The target was a predicted amidohydrolase from Gammaproteobacteria: MESGKIRFALAQHKAIKGNIKENLNRHKQFCSKAAQLGADIITFPELSLTGYEPSLLNDLAIDMSSTHVHELSQFAVSNSIVVIAGCPIKSGQSKPYIGAIICHPSGEVDFYSKQYLHQGESEFCVAGSVNYFFNVNKIKIALAVCADFTEPRHQSDAFTEKAVVYLVSALISKEGFSQDSALLSRIAIKIRTPVLLSNFLGKTGDWDTAGKCSVWDKEGNAVVQGSPSEEGLTLCTIENDIIYDINFQPID

The starting binder was a nanobody, numbered sequentially along its chain: DVQLVESGGGLVQPGGSLRLSCAASGFTSSNNIMGWFRQAPGKEREFIGAIRRIYSVLYYAISERGRFTISRDNSKNTLYLQMNSLRPEDTAVYYCAASPRYVAFAERPEEYEYWGQGTLVTVSS

In silico complex, binder last:
């Protein structure tokens, strides 16, 4: 049985409303820094390229041919790192998906679509119906986008598929952080798997977001938590269920 | 051209297991994806799951979690579907599908260029 070692960078950034170009420039800076710090994978918050702007989802939706997808892919290739970023994705229907774009260092790009929608989101987007799992350094990772993590079925699917990490891209407000962090801790215990959170910082949409990208071990202990006020990366290395080399690195 | 040949179907009792195989030939691209679909009489084709060669990227339909496992042997260019705890409603023709080109939505049959002939699975006591 081969063991894998993987270093995560969990990004917290302040999104600029609807401005994919400026948000992409910021993502580039974060990706470069993550690579310098030895990360194998960097994960950004839910809808990181656009901010949380439900009324703009349809206008900002992209597909695989988008130059923005090509730019993200180049960040992954040039830095030899997996990059996961958020953007609305064209569905072929009247409303888009809330998407995650997974860019591999080989140049391969995958889409994942949020399966479980937060209250009110169905007015602006449609739900995905397909789980997504992938391996980095022989470690199987399950993705969750925000409300996905609140659904017991999403959690249990990760357990059934024997994911080694439950990786969450979300928007969690300052007001909601205590309740959501308690839930994420309980999920880690339930599925016997580390839970990793990438969250927004600052205001996006009508939300005042908490930052505090965090890591919970399989016993539900928060082993590292990012700044509540600074953009940056929460870092950890996971090897054989041991979490180490933890810190938070601000990014100006 | 890509060719896909399914095998392993047959009659099985409820609660039983089957392992389906799909042998592929003719791929020239490393960016290929292979998947399993099924079609019961009078129903549309239903996505089961797919696996991309690179990074062992794996997609599963939510409805099939826990009972079905997809795997791929890249050295033999063969896709497998392990089906456990079979039920009469699993009776269907099971199809292997492939695309030598990248696909954005693995669950959509129209994304797949190549299809096998299908293998019948009958679950009956």
């Amino acid at each position: 049985m081969e063991s894998g070692k993987i270093r995560f960078a969990l990004a917290q950034h302040k999104a600029i409303k609807g401005n994919i170009k400026e948000n992409l420039n910021r993502h580039k800076q974060f990706c470069s820094k993550a690579a310098q710090l030895g990360a194998d994978i960097i994960t950004f918050p839910e809808l990181s390229l656009t901010g949380y702007e439900p009324s703009l989802l349809n206008d900002l939706a992209i597909d695989m041919s988008s130059t923005h997808v090509h730019e993200l892919s180049q960040f992954a290739v040039s830095n030899s790192i997996v990059v996961i970023a958020g953007c609305p994705i064209k569905s072929g229907q009247s409303k888009p998906y809330i998407g995650a774009i997974i860019c591999h260092p080989s140049g391969e790009v995958d889409f994942y679509s949020k399966q479980y929608l937060h209250q009110g989101e169905s007015e602006f987007c449609v739900a995905g119906s397909v789980n997504y799992f992938f391996n980095v350094n022989k470690i199987k990772i399950a993705l969750a986008v925000c409300a996905d993590f609140t659904e017991p079925r999403h959690q249990s699917d990760a357990f059934t598929e024997k994911a080694v990490v439950y990786l969450v891209s979300a928007l969690i407000s300052k007001e909601g952080f205590s309740q959501d962090s308690a839930l994420l801790s309980r999920i880690a215990i339930k599925i016997r798997t580390p839970v990793l959170l990438s969250n927004f910082l600052g205001k996006t949409g009508d939300w005042d977001t908490a930052g505090k990208c965090s890591v919970w071990d399989k016993e539900g202990n928060a082993v590292v938590q990012g700044s509540p006020s600074e953009e940056g990366l929460t870092l950890c290395t996971i090897e054989n269920d041991i979490i180490y080399d933890i810190n938070f690195q601000p990014i100006d | 051209d890509v060719q896909l040949v399914e095998s392993g179907g047959g009659l099985v009792q409820p609660g039983g297991s089957l392992r389906l195989s799909c042998a592929a030939s003719g791929f020239t691209s490393s960016n290929n994806i292979m998947g399993w679909f099924r079609q019961a009489p009078g129903k549309e084709r239903e996505f089961i799951g797919a696996i991309r060669r690179i990074y062992s990227v794996l997609y599963y339909a939510i409805s099939e979690r826990g009972r079905f496992t997809i795997s791929r042997d890249n050295s033999k260019n063969t896709l497998y579907l392990q089906m456990n705890s079979l039920r009469p409603e699993d009776t269907a023709v099971y199809y292997c599908a492939a695309s030598p080109r990248y696909v954005a939505f693995a669950e959509r049959p129209e994304e797949y260029e190549y299809w096998g002939q299908g293998t019948l699975v009958t679950v009956s006591s």

All structures and changes in binding were computed rather than measured, and may be mistaken.

## Threonine at 57

With threonine in place of Val57, in the binder's CDR2, computed binding went up. Both side chains lay against the target's Tyr132 and Phe134, so threonine may have helped by offering a similar branched shape with a more polar surface. Nearby, binder Tyr55 gained a hydrogen bond to target Asn135 and lost one to Ser106. This variant became the working design.

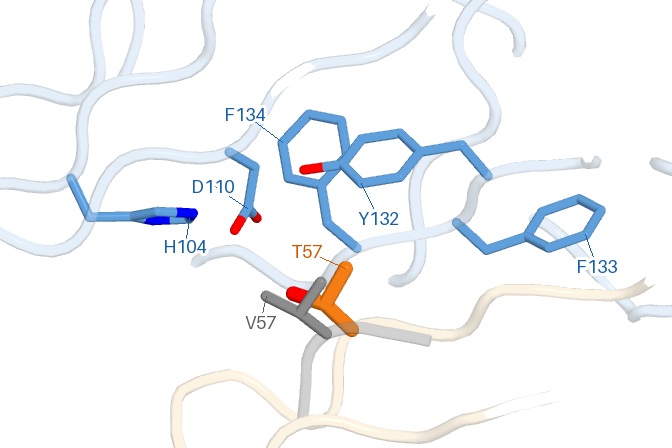
Threonine (orange) in place of Val57 (gray), with target residues in blue, including Tyr132 and Phe134. Throughout, dashed lines are the polar contacts of just the one model drawn; a bond that most other predictions lack is treated as absent in the text.

## Glycine at 55

Glycine in place of Tyr55, also in CDR2, was predicted to bind worse. The backbone hydrogen bond to target Asn135 survived, but no ring remained to cover the target's His104 and Ser106. Binder Leu58 also lost its packing against target Phe133. Either loss may have contributed in this setting, and tyrosine stayed.

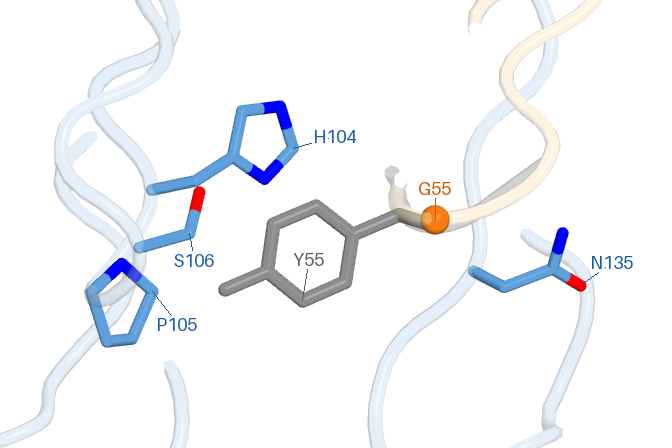
Glycine in place of Tyr55, with target His104, Ser106 and Asn135.

## Arginine at 102

The calculation favored arginine in place of Tyr102, in CDR3. Tyrosine had only grazed the target's Glu108 and Val109, whereas arginine rested against Met64 and Val109 and hydrogen-bonded to the backbone of Gly107. Binder Ala104 also came into contact with target Met64. A flexible hydrocarbon stem ending in hydrogen-bond donors probably suited this mixed surface. The substitution was carried forward.

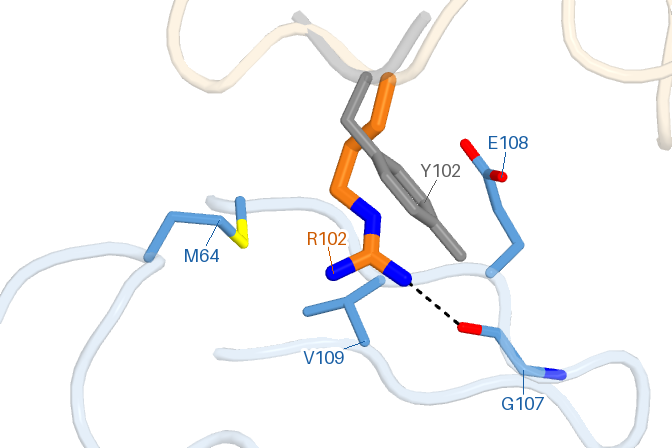
Arginine in place of Tyr102, with target Met64, Gly107 and Val109.

## Valine at 58

Valine in place of Leu58, in CDR2, lowered computed binding. It preserved both the backbone pairing and the side-chain contact with target Phe133, but no longer reached Glu161, suggesting that it was too short. Binder Ala104 also parted from target Met64. Leucine was retained.

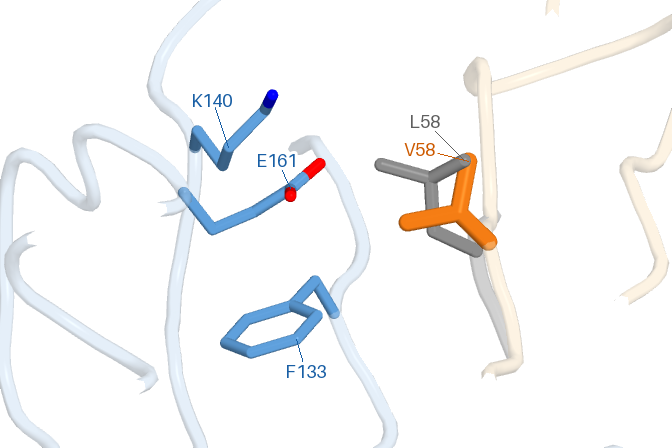
Valine in place of Leu58, with target Phe133 and Glu161.

## Phenylalanine at 59

Phenylalanine in place of Tyr59, in CDR2, left computed binding about the same. Without the hydroxyl, a hydrogen bond to target Asp110 gave way to simple contact, while the ring still met Val130 and Tyr132. The hydroxyl therefore seemed dispensable, and the working design was left unchanged.

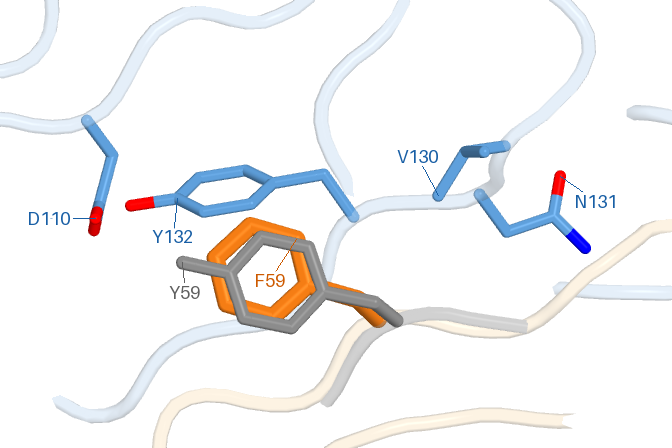
Phenylalanine in place of Tyr59, with target Asp110, Val130 and Tyr132.

## Lysine at 57

Lysine in place of Thr57 was strongly disfavored by the calculation. Threonine had fitted against the target's Tyr132 and Phe134, but with lysine the complex could not be modelled reliably. A long, charged side chain may have been hard to accommodate where two compact ones had served. Threonine remained.

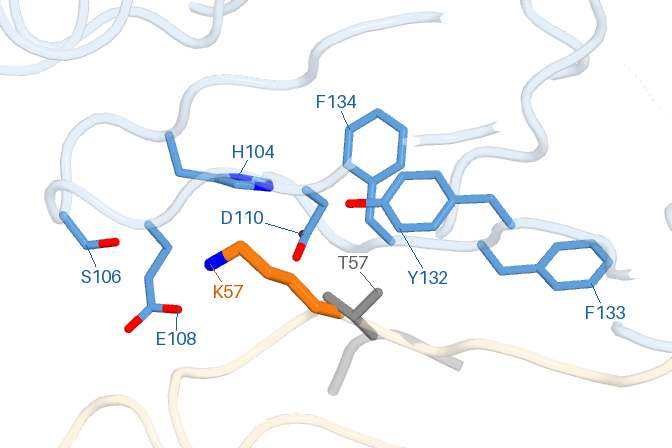
Lysine in place of Thr57, with target Asp110, Tyr132 and Phe134.

## Glutamate at 108

With glutamate in place of Arg108, in CDR3, computed binding fell sharply. Arginine had hydrogen-bonded to target Tyr97 and to the backbone of the loop residue Ser91. Glutamate made no lasting contact, presumably because it was shorter and could not donate hydrogen bonds. The variant was set aside.

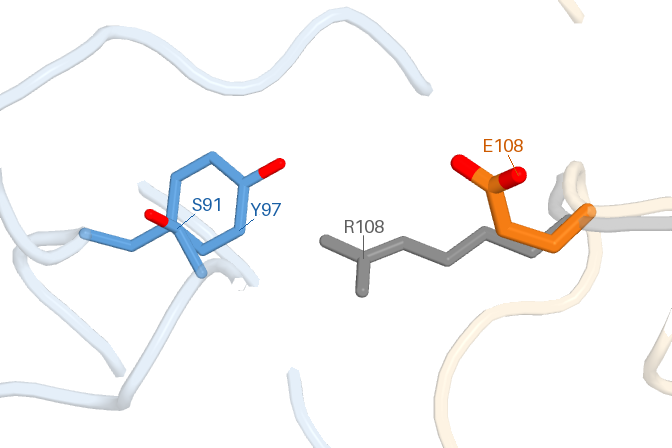
Glutamate in place of Arg108, with target Ser91 and Tyr97.

## Valine at 105

Valine in place of Phe105, in CDR3, was predicted to bind far worse. The phenyl ring had occupied a hydrophobic patch formed by the target's strand residues Ile89, Tyr97 and Phe111. Valine may have been unable to span it, although there was no dependable model of the complex to show this. Phenylalanine was kept.

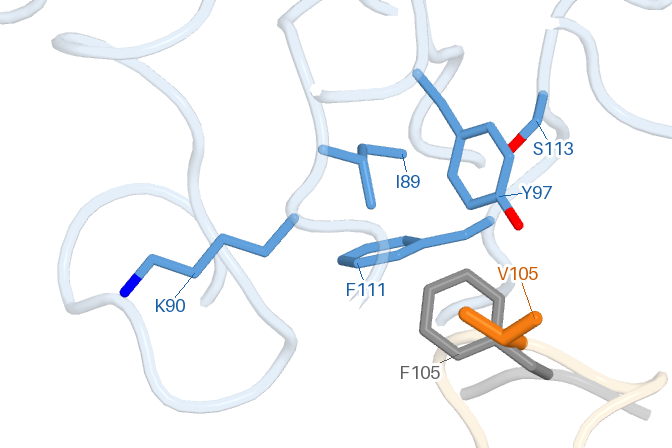
Valine in place of Phe105, with target Ile89, Tyr97 and Phe111.

## Glycine at 55, revisited

Glycine in place of Tyr55, now in a binder carrying Arg102, made little difference to computed binding. Tyrosine had touched target His104 and hydrogen-bonded to Ser106 and Asn135; glycine held none of these, and binder Thr57 and Leu58 also lost packing. The contacts did not explain why the substitution was tolerated this time. The working design kept tyrosine.

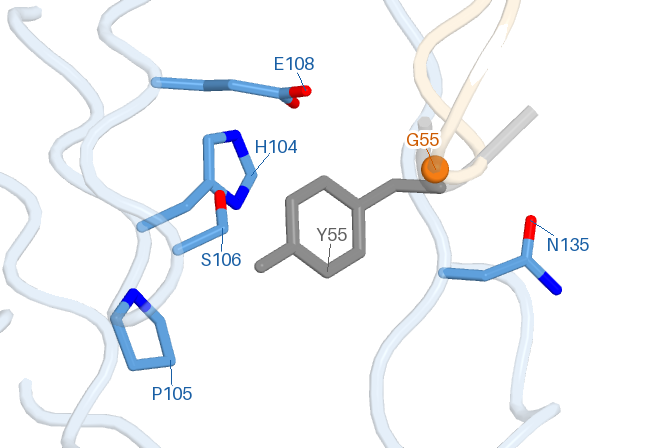
Glycine in place of Tyr55, with target His104, Ser106, Glu108 and Asn135.

## Proline at 105

The calculation heavily disfavored proline in place of Phe105. Where phenylalanine had bridged target Ile89, Tyr97 and Phe111, proline yielded no trustworthy binding arrangement. It removed the aromatic surface and may also have distorted CDR3 by constraining the backbone. It was not adopted.

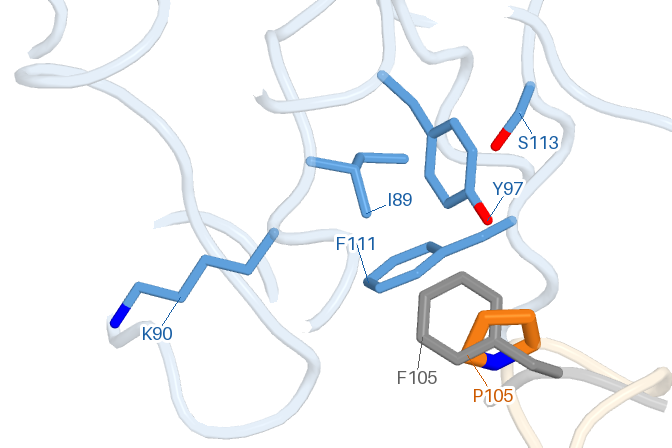
Proline in place of Phe105, with target Ile89, Tyr97 and Phe111.

## Leucine at 107

Leucine in place of Glu107, in CDR3, sent computed binding steeply down. Both residues touched target Val130, but with leucine the neighboring binder Arg108 lost its hydrogen bond to target Tyr97. Glutamate may thus have helped to position that arginine, and it was retained.

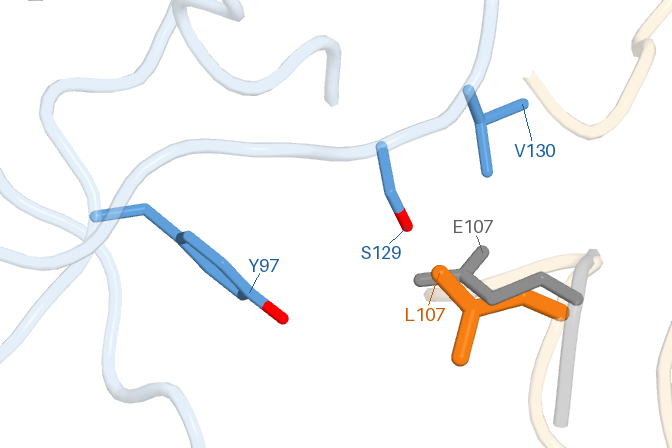
Leucine in place of Glu107, with target Tyr97 and Val130.

## Tryptophan at 105

The variant with tryptophan in place of Phe105 was predicted to bind much worse. The larger ring met the same target residues, Ile89, Tyr97 and Phe111, so the contacts alone gave no explanation. Its bulk or shape may have fitted the patch less comfortably. Phenylalanine again stayed.

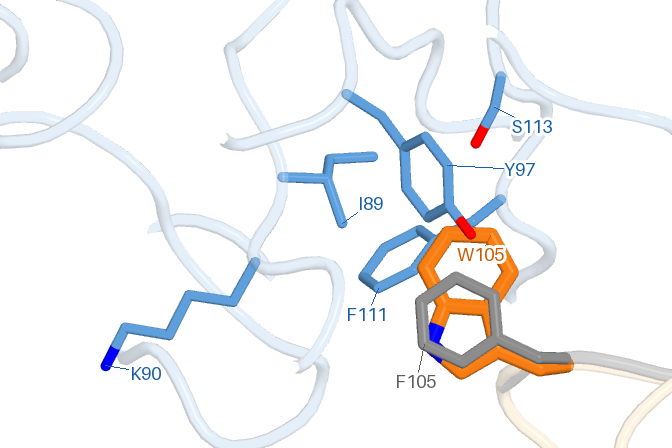
Tryptophan in place of Phe105, with target Ile89, Tyr97 and Phe111.

## Lysine at 52

Computed binding rose with lysine in place of Arg52, in CDR2. Lysine kept the salt bridges to the target's Glu108 and Asp110 and added a hydrogen bond to the backbone of Val109 between them. Its compact charged tip perhaps fitted this acidic strand better, even though binder Thr57 lost contact with target Phe134 and binder Tyr59 lost its hydrogen bond to target Asp110. Lysine joined the working design.

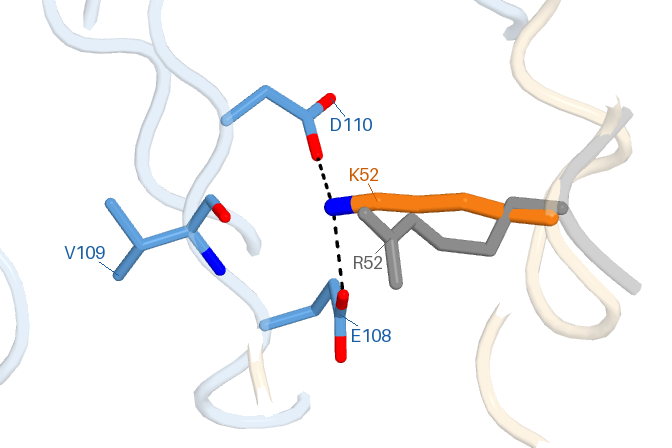
Lysine in place of Arg52, with target Glu108, Val109 and Asp110.

## Threonine at 105

Threonine in place of Phe105 was disfavored by the calculation. It lost the target's Ile89 and Tyr97 and only brushed Phe111. Binder Tyr59 and Ala104 gained hydrogen bonds to the backbone of target Phe111, which may have softened the loss. However, binder Arg102 slipped from target Met64 and Val109, and binder Arg108 released target Tyr97. The substitution was not kept.

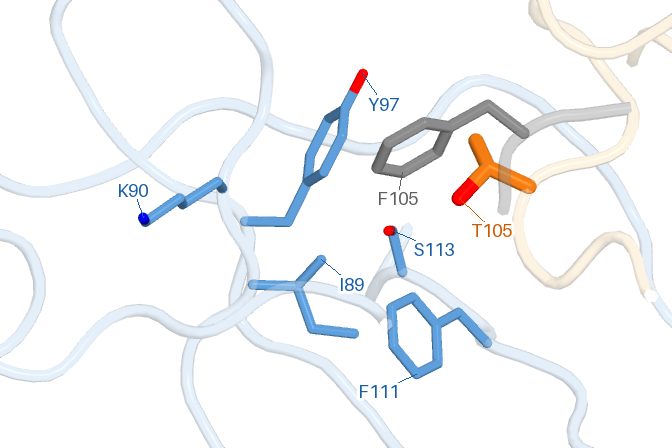
Threonine in place of Phe105, with target Ile89, Tyr97 and Phe111.

## The design and its interface

The best design combined Lys52, Thr57 and Arg102. It had a confidently modelled interface and was predicted to bind far better than the starting nanobody.

Its sequence was: DVQLVESGGGLVQPGGSLRLSCAASGFTSSNNIMGWFRQAPGKEREFIGAIKRIYSTLYYAISERGRFTISRDNSKNTLYLQMNSLRPEDTAVYYCAASPRRVAFAERPEEYEYWGQGTLVTVSS

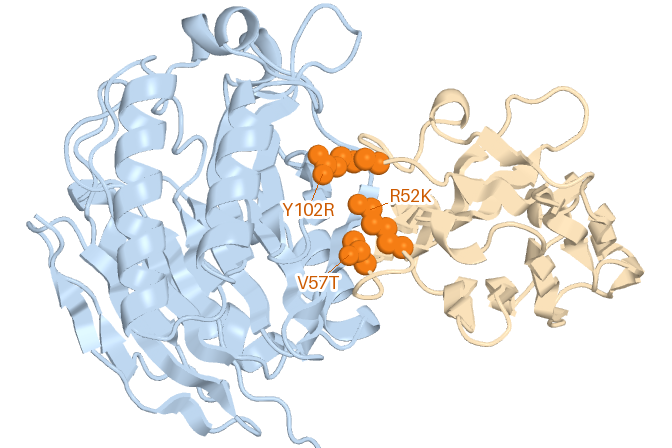
The final complex, with the target in pale blue, the binder in pale orange and the side chains that differ from the start as orange spheres.

In CDR3, the predictions favored phenylalanine at 105, set against the target's Ile89, Tyr97 and Phe111, over every replacement tried. They also favored arginines at 102 and 108, long enough to hydrogen-bond to the target's backbone, and glutamate at 107.

In CDR2, they favored lysine at 52 against the target's Glu108 and Asp110, a compact threonine at 57, and leucine at 58, reaching target Phe133 and Glu161. The backbones of binder Leu58, Tyr60 and Ile62 paired with those of target Phe133, Asn131 and Ser129. Either tyrosine or phenylalanine served at 59, while the evidence for a ring at 55 was mixed.

The predictions argued against smaller, larger or backbone-constraining residues at 105, lysine at 57, a shortened side chain at 58, leucine at 107 and a reversed charge at 108.